Scientist: The target is a HicB family antitoxin from a type II toxin-antitoxin system. The site spans strands, loops and a helical face, mixing hydrophobic and acidic side chains. The binder is an antibody Fv, numbered sequentially along each chain.

Target: MDVRYTVILEPDAGAFNVIVPALPEVATFGKTPEEALAMAREAIQAVLEDRTAHGEEIPPSDVGTARIETVAISLPAA

Starting design: VH: QVKLQQSGAEFVKAGASVKLSCKTSGYSFTGQEIHWVKQSPGQGLEWIGEIFAAVDFINYNQKFKGKATLTVDKSSSTAYMHLNSLTSEDSAVYYCTSLYVGRMSWGQGTTVTVSS VL: DIELTQSPLSLPVSLGDQASISCTSSQSLLHLNRNNLFHWYLQKPGQSPKLLIYTVSRRASGVPDRFSGSGSGTDFTLKISRVEAADLGIYFCSQLLFKSLTFGGGTKLEIK

A model of the two together, with the target as the first chain:
């Protein structure tokens, strides 16, 4: 069975942190977005294997029904 | 479980250099973030820097830039820290620690004693 | 720079007491669920630190359930429901944020 998880890439110190909201113990990064996604796949796999080995819950997929949107806000001049 | 085995105690003269090692086992070496931490006598823990071999990434605490150099040997699953221009202020226990699957695992520490 | 402030610095207890140790971060860790790299350790004399709690509240392997971690944002707490002799030592919190690993100054748990 395939599972899908949201991956957020956060620029930090010339790299991209991987944040996986469904799997908070994921703590990897890459130097480019593409490398960060590759590292995310590896880290997610490792975390899911670790959770399975410890009898912990595997979260359901968290994508496919959500939309991510942005809105522009103009702040008043202070 | 990640196991980290550090090199033995070092007794060196001021002005010399030392290279400490940290051999890992139990997980893929390149998937581990290796961090180095200093603990001076009776003091807290101070982060020196990290090396993440899977992405060829090295990052230093600004305080330790120029003092510490981090390297790895992927074929032996070993991380190294080189400390140069030693002074008595560098006398401490140095730990390697591995971040993997959200967990931090620690080596046993290497004591460095710098004499004048 | 992120600072972690632990309190108390020394916590005298009797065996069987509940103990509570606080760690406060100088920056909020709520952004993008950044709590995930907040950990607690116990260091006994002559030993390396040992992981107790990772990702705020998850117990490491072999850590008894009388240890619990909680918190979010800036304020984090480690609780020990019934202190045993094996629990004595120095407790550290840590946090990895912005590619910088920060440690609290330590809390010594000791017998009255």
């Amino acid at each position: 069975m395939d599972v899908r998880y949201t991956v957020i890439l956060e620029p930090d110190a010339g790299a991209f942190n991987v944040i996986v909201p469904a799997l908070p113990e994921v703590a990897t990064f890459g130097k480019t977005p593409e490398e960060a996604l590759a590292m995310a796949r590896e880290a997610i796999q490792a975390v899911l294997e670790d959770r399975t080995a410890h009898g912990e819950e595997i979260p359901p997929s968290d994508v496919g029904t959500a939309r991510i949107e942005t809105v522009a806000i103009s702040l008043p001049a202070a | 479980q990640v196991k980290l085995q550090q090199s033995g105690a070092e007794f060196v003269k001021a002005g010399a250099s030392v290279k400490l090692s940290c051999k890992t086992s139990g997980y893929s070496f390149t998937g581990q973030e290796i961090h180095w931490v200093k603990q001076s006598p009776g003091q807290g823990l101070e982060w020196i820097g990290e090396i993440f071999a899977a992405v060829d990434f090295i990052n230093y605490n600004q305080k330790f830039k120029g003092k510490a150099t981090l390297t790895v040997d992927k074929s032996s699953s070993t991380a190294y820290m080189h400390l140069n221009s030693l002074t008595s202020e560098d006398s401490a226990v140095y730990y390697c620690t591995s971040l993997y699957v959200g967990r931090m695992s620690w080596g046993q520490g290497t004591t460095v004693t710098v004499s004048s | 720079d992120i600072e972690l402030t632990q309190s108390p610095l020394s916590l005298p207890v009797s065996l069987g007491d509940q103990a509570s140790i606080s760690c406060t971060s100088s920056q909020s860790l709520l952004h993008l669920n950044r709590n995930n790299l907040f950990h607690w350790y116990l260091q006994k004399p002559g030993q390396s630190p040992k992981l107790l709690i990772y990702t705020v509240s998850r117990r490491a392997s072999g850590v008894p359930d009388r240890f619990s971690g909680s918190g979010s944002g800036t304020d984090f707490t480690l609780k020990i429901s019934r202190v045993e002799a094996a629990d004595l030592g120095i407790y550290f919190c840590s946090q990895l944020l912005f590619k910088s690993l920060t440690f609290g100054g330590g809390t010594k748990l000791e017998i009255k």

Colleague: The structures, and whether each change helps, harms or preserves binding, are computed rather than measured. Binder residues carry VH or VL; the others are the target's.

Scientist: Does the first round, VH Phe57 to Met, VH Leu99 to Phe and VH Arg103 to His, strengthen or weaken the complex?

Colleague: It is predicted to weaken it. The original residues touch Phe29, touch Ala27 and form a salt bridge with Asp50, respectively. The variant has no reliable pose, but a mostly neutral histidine probably pairs less well with aspartate.

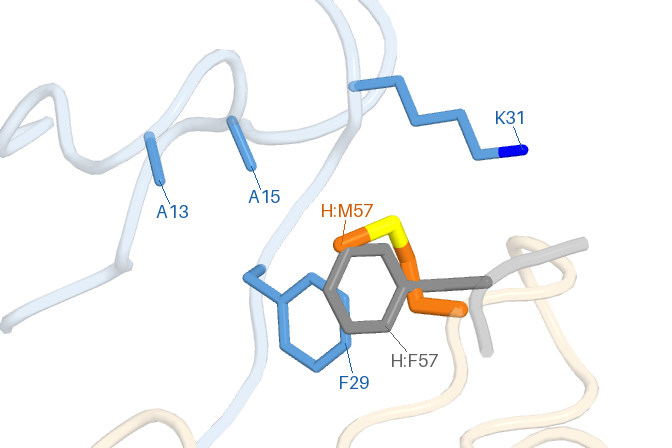
VH Phe57 to Met near Phe29 and Lys31, with the old side chain gray, the new one orange and target residues blue. The close-ups each come from a single predicted structure, whose polar contacts are dashed; the text counts only contacts that most of the models share.

Scientist: How do VH Phe52 to Tyr, VH Val55 to His and VL Leu32 to Val affect the favourability of binding?

Colleague: It goes down in the predictions. Both original VH residues lie against Phe29 and Met39, while VL Leu32 covers Ile8, Glu10 and Ile19. Added polarity may suit the Phe29 patch poorly, though the new arrangement is uncertain.

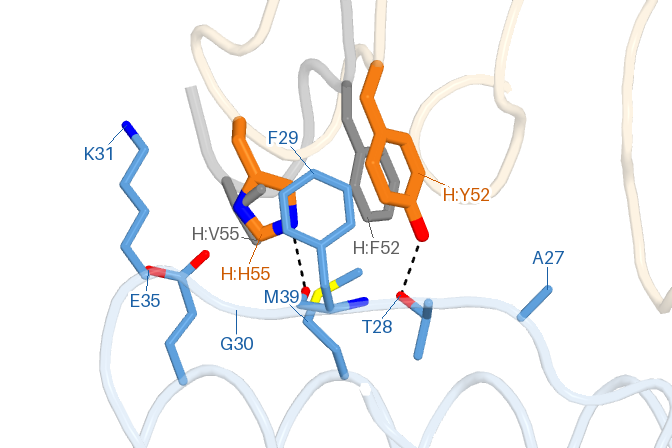
VH Val55 to His and VH Phe52 to Tyr, near Phe29, Glu35 and Met39.

Scientist: Is it a worse binder than the running best after VH Arg103 to Pro and VL Arg34 to Ser?

Colleague: Yes, it is predicted to bind worse. Salt bridges to Asp50 and Glu10 disappear, and neither replacement keeps a steady contact. VL also loses contacts with Ala27, Glu25 and His54. Removing two charge pairs plausibly contributes.

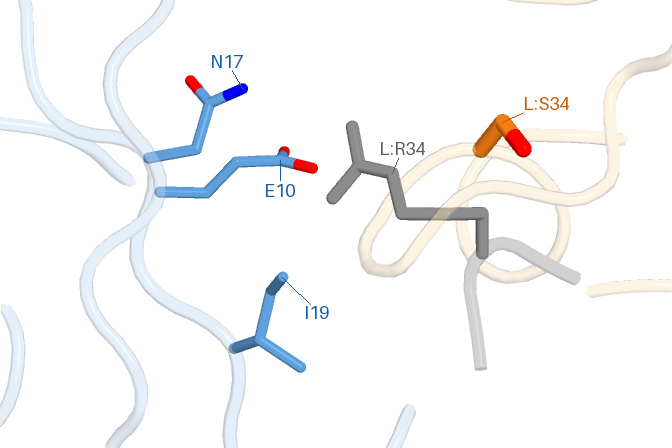
VL Arg34 to Ser, near Glu10 and Ile19.

Scientist: Tell me whether VH Asp56 to Ala, VH Phe57 to Met and VH Val101 to Thr affect binding.

Colleague: They seem to: predicted binding weakens greatly. VH Asp56 only grazes Lys31, but VH Phe57 meets Phe29, and VH Val101 rests on Ala46 and Val47. Without a dependable pose, I can only suspect the lost ring, or a hydroxyl facing nonpolar surface.

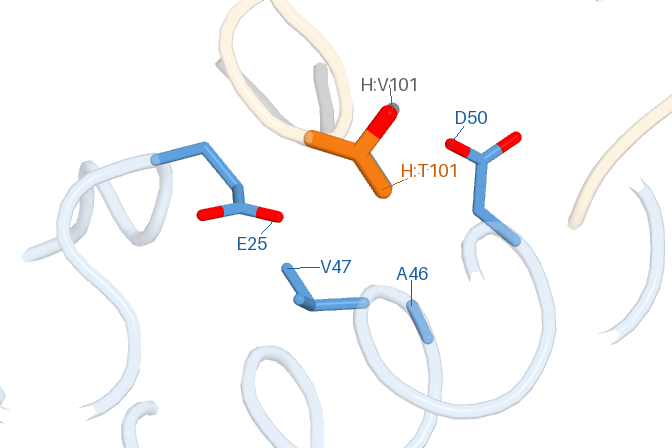
VH Val101 to Thr, near Ala46 and Val47.

Scientist: With VH Phe52 to Asp and VH Val101 to Ala, would you call it stronger or weaker?

Colleague: Weaker, as modelled. The variant cannot be placed confidently. Aspartate would bring charge against Phe29 and Met39, which seems costly, but this round cannot separate that from the smaller side chain facing Ala46 and Val47.

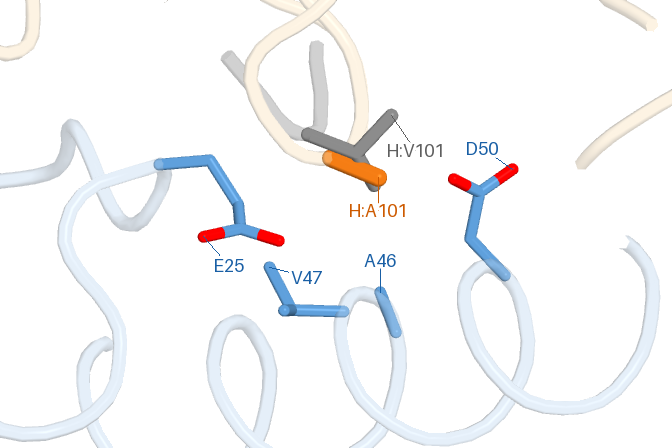
VH Val101 to Ala, near Ala46 and Val47.

Scientist: What would you expect from VL Leu32 to Ala and VL Thr55 to Ser?

Colleague: Expect roughly unchanged binding. Alanine gives up the leucine's packing and just brushes Ile19; serine leaves Glu25 and skims Pro24. Some contacts elsewhere fade too, so the contacts don't explain this tolerance. The starting design remains the running best.

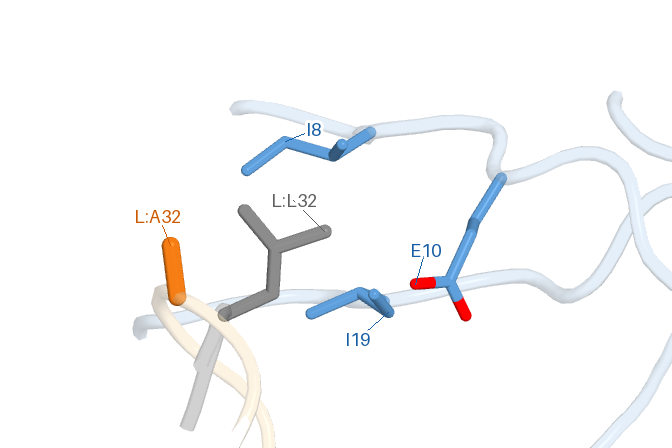
VL Leu32 to Ala, near Ile8, Glu10 and Ile19.

Scientist: Do VH Val55 to Ser and VL Lys99 to Arg strengthen or weaken the complex?

Colleague: They weaken it, by prediction. VH Val55 nestles against Phe29, Glu35 and Met39, and VL Lys99 bonds with Asp12 and Asn17. Serine sheds hydrophobic surface while arginine keeps the charge, but no trustworthy pose emerges and neither change is isolated.

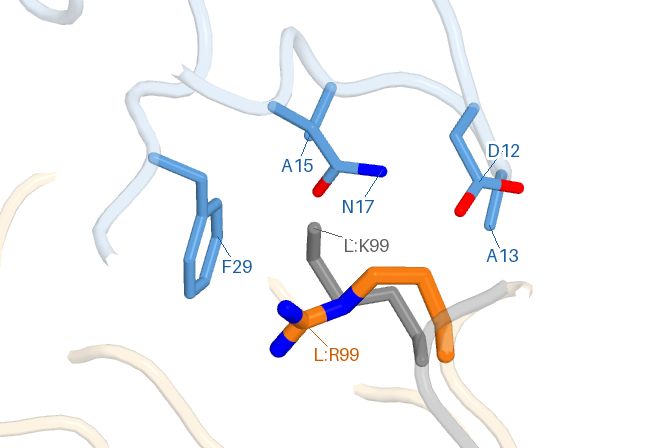
VL Lys99 to Arg, near Asp12, Asn17 and Phe29.

Scientist: What happens to the favourability of binding with VH Glu33 to Phe, VH Gly102 to Tyr and VL Arg34 to Val?

Colleague: It is computed to fall sharply. VH Glu33 touches Phe29, VH Gly102 bonds backbone to backbone with Glu25, and VL Arg34 pairs with Glu10. Tyrosine might crowd that close backbone approach, and valine cannot form a salt bridge, although the new geometry is unresolved.

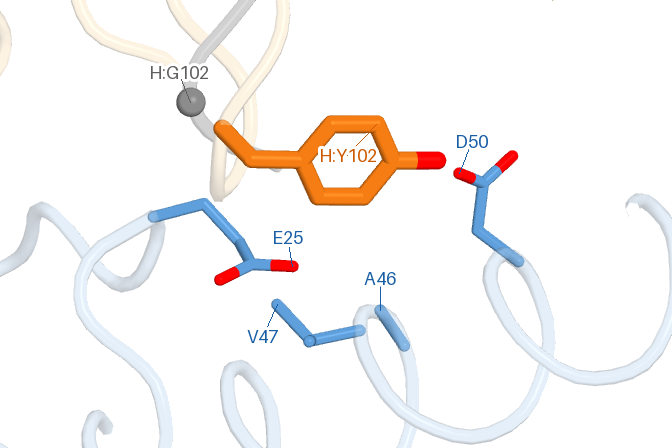
VH Gly102 to Tyr, near Glu25 and Val47.

Scientist: Is it worse than the running best after VH Arg103 to Leu, VL Thr55 to Arg and VL Arg58 to Asp?

Colleague: Yes, modelled binding is worse. Leucine cannot keep the Asp50 salt bridge, and aspartate reverses a charge paired with Glu25 and Glu56. The new arginine near Glu25 apparently fails to compensate, though no reliable structure confirms this.

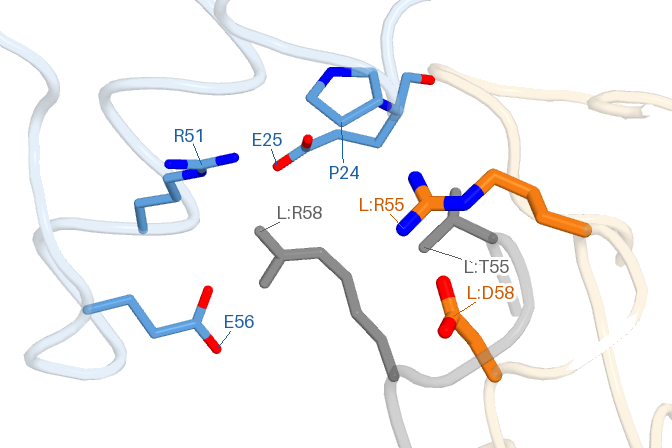
VL Thr55 to Arg and VL Arg58 to Asp, near Glu25, Arg51 and Glu56.

Scientist: Tell me whether VH Val101 to Leu, VL Asn33 to Lys and VL Asn36 to Ser affect binding.

Colleague: They don't appear to in the predictions. Leucine keeps Ala46 and trades Val47 for Asp50. Neither new VL residue holds the target, so hydrogen bonds to the Pro24 and Val26 backbone go. Fresh packing on Glu10 and Asp12 may offset that. These changes are not kept.

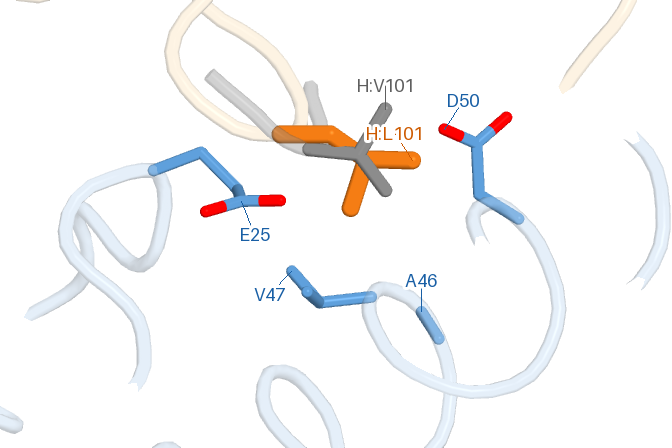
VH Val101 to Leu, near Ala46, Val47 and Asp50.

Scientist: Would VH Arg103 to Lys and VL Ser61 to Pro make a stronger or weaker binder?

Colleague: Stronger, as predicted, and both enter the running best. Lysine preserves the Asp50 salt bridge, with a positive charge that histidine, proline and leucine do not reliably supply. Proline replaces a hydrogen bond to His54 with packing against it. Either change could account for the gain.

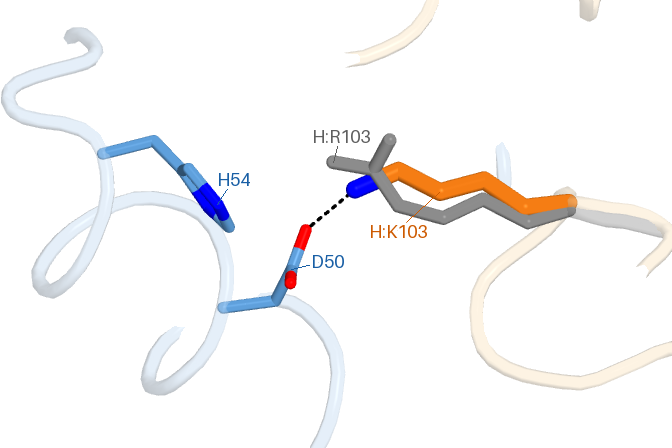
VH Arg103 to Lys, near Asp50 and His54.

Scientist: From there, what would you expect of VH Asp56 to Tyr, VH Leu99 to Val and VL Thr55 to Ile?

Colleague: Expect weaker binding, likely. In the running best, VH Asp56 has a backbone hydrogen bond with Lys31, which tyrosine merely grazes. Valine loses a faint touch on Ala27, and the salt bridge from VL Arg58 to Glu56 goes. Isoleucine adds packing on Pro24, seemingly too little to make up for these losses.

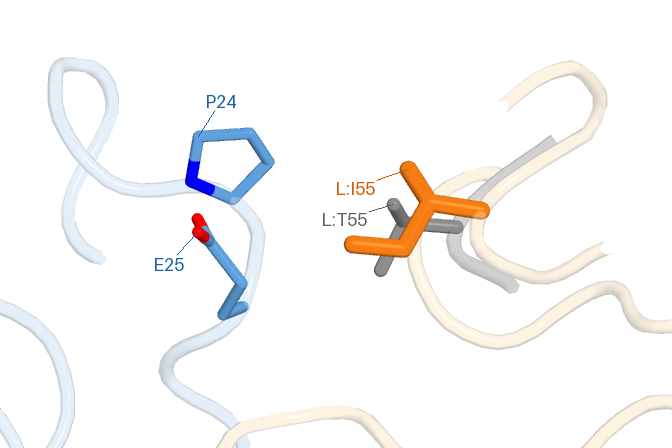
VL Thr55 to Ile, near Pro24 and Glu25.

Scientist: Do VH Phe52 to Tyr, VH Phe57 to Val and VH Leu99 to Asp strengthen or weaken the complex?

Colleague: They weaken the modelled complex severely. Both phenylalanines lean on Phe29, and the leucine lies near Ala27. Removing one ring, adding a hydroxyl to the other and introducing charge nearby probably disrupts this nonpolar region, but the variant's pose is unsettled.

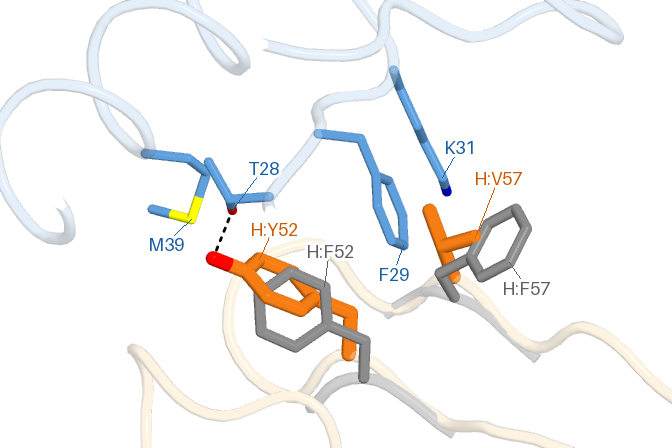
VH Phe52 to Tyr and VH Phe57 to Val, near Phe29, Lys31 and Met39.

Scientist: How does the favourability of binding respond to VH Gly102 to Ala, VL Asn35 to Phe and VL Arg58 to Tyr?

Colleague: It is predicted to go down. Alanine retains the backbone bond with Glu25 and adds packing there. Phenylalanine loses the asparagine's contact with Pro24, and tyrosine forfeits the Glu56 salt bridge, so the VL changes look the likelier cause.

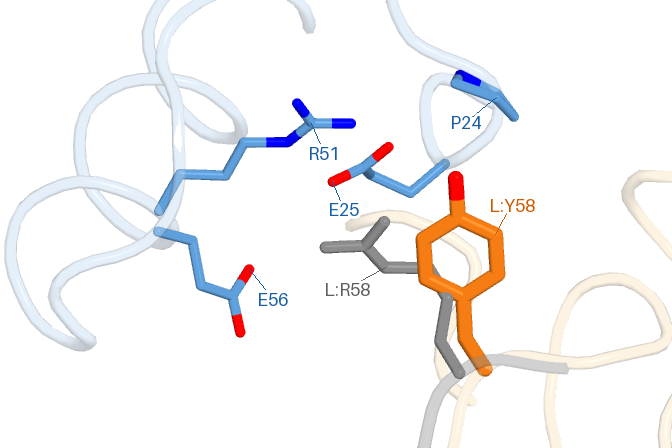
VL Arg58 to Tyr, near Pro24, Glu25 and Glu56.

Scientist: Is it worse than the running best after VH Gly31 to Phe, VH Glu33 to Gln and VL Lys99 to Arg?

Colleague: No, it is predicted to bind better, and all three carry forward. Phenylalanine reaches Met39 and Glu42, where glycine has no lasting contact. Glutamine stays on Phe29 and adds a hydrogen bond to the Ala27 backbone; its neutral amide may suit this acidic target. Arginine keeps the Asp12 and Asn17 interactions, but also appears in an earlier losing round, so its own contribution is unclear.

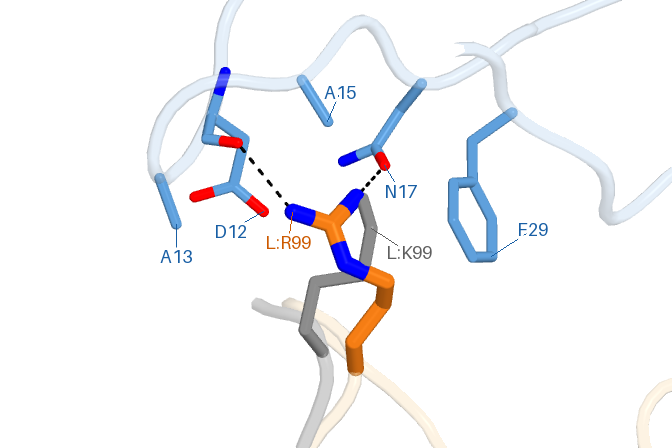
VL Lys99 to Arg, near Asp12, Asn17 and Phe29.

Scientist: Tell me whether VH Phe31 to Gln, VH Gln33 to Tyr and VL Tyr54 to Trp affect binding.

Colleague: They seem to: computed binding weakens a great deal. VH Gln31 leaves Met39 and only brushes Glu42 and Ala46. VH Tyr33 bonds to the backbone of Phe29 instead of Ala27, and the framework tryptophan settles against Glu25. The larger rings may fit poorly, but the contacts hardly explain so large a drop.

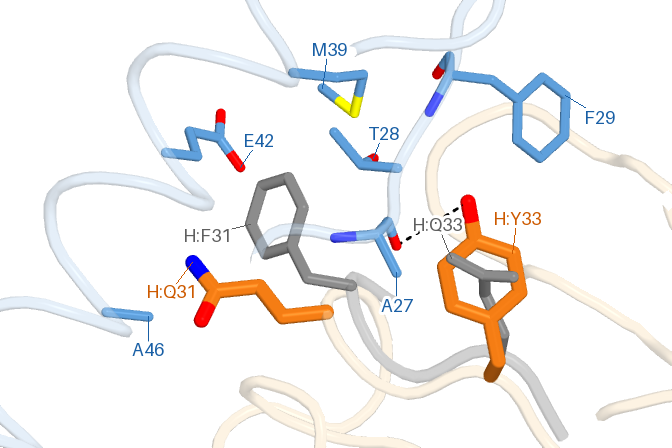
VH Gln33 to Tyr and VH Phe31 to Gln, near Ala27, Phe29, Met39 and Glu42.

Scientist: With VH Phe31 to Asn, VH Val101 to Ala and VL Phe98 to His, is it stronger or weaker?

Colleague: Stronger in the predictions, making a new running best. Histidine turns a glancing contact with Asp12 into packing and a hydrogen bond. Asparagine still meets Glu42, alanine still meets Ala46 and Val47, and VH Tyr100 now reaches Ala46. The gains apparently outweigh losses that include VH Gly102's backbone bond and VL Arg99's salt bridge.

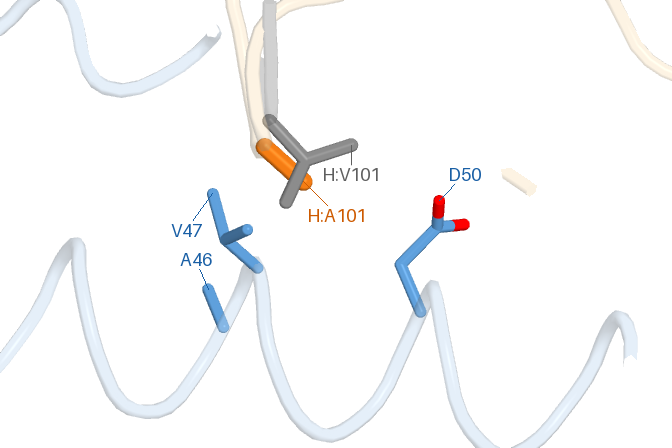
VH Val101 to Ala, near Ala46, Val47 and Asp50.

Scientist: What would you expect from VH Phe52 to Asp and VL Tyr54 to Pro?

Colleague: Expect much weaker binding. Aspartate stays against Phe29 but loses Met39, proline abandons Glu25, and VH Asp56 loses its bond to Lys31. Charge on a hydrophobic patch and a distorted framework are both plausible causes.

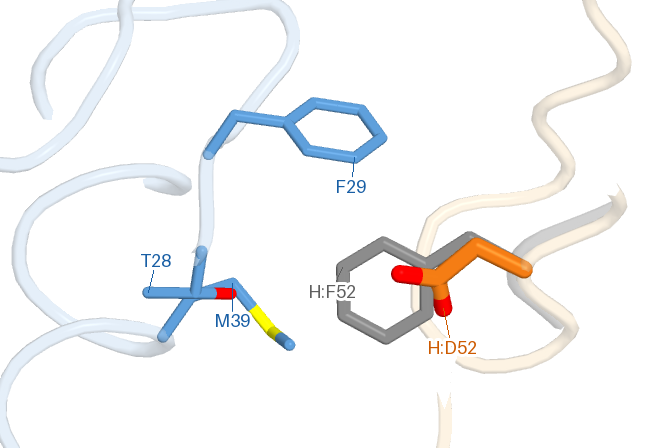
VH Phe52 to Asp, near Phe29 and Met39.

Scientist: Which design comes out best overall?

Colleague: The one with VH Asn31, VH Gln33, VH Ala101, VH Lys103, VL Pro61, VL His98 and VL Arg99. It is predicted to bind far better than the start, with a confidently modelled interface.

Final design: VH: QVKLQQSGAEFVKAGASVKLSCKTSGYSFTNQQIHWVKQSPGQGLEWIGEIFAAVDFINYNQKFKGKATLTVDKSSSTAYMHLNSLTSEDSAVYYCTSLYAGKMSWGQGTTVTVSS VL: DIELTQSPLSLPVSLGDQASISCTSSQSLLHLNRNNLFHWYLQKPGQSPKLLIYTVSRRAPGVPDRFSGSGSGTDFTLKISRVEAADLGIYFCSQLLHRSLTFGGGTKLEIK

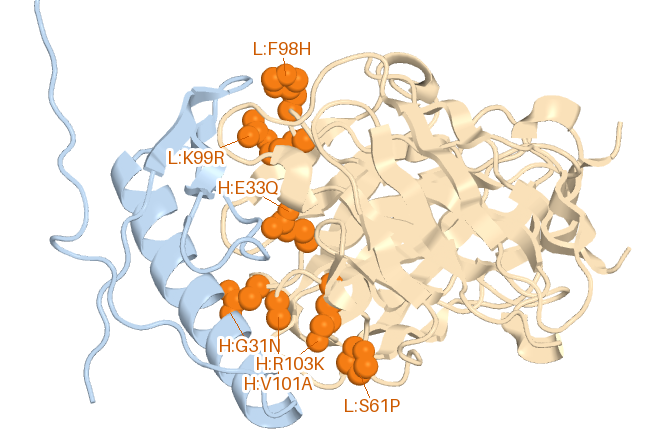
The final complex, with the target pale blue, the binder pale orange and side chains that differ from the start as orange spheres.

Scientist: So what does this target want from a binder?

Colleague: The changes come in groups, so single-position lessons are inferences. The predictions favour hydrophobic cover for Phe29 and Met39 from VH Phe52, VH Val55 and VH Phe57, with VH Gln33 bonding to the Ala27 backbone. They favour positive partners for acidic residues: VH Lys103 for Asp50, and VL Arg58 for Glu25 and Glu56. VL His98 and VL Arg99 supply hydrogen bonds around Asp12 and Asn17, and VL Pro61 rests against His54.

VH position 101 accepts nonpolar side chains of several sizes, and VH position 31 need not be aromatic. The predictions argue against adding polarity to the hydrophobic trio, removing its rings, putting bulky aromatics at VH positions 33 or 102, or giving up the positive charges facing Asp50 and Glu56.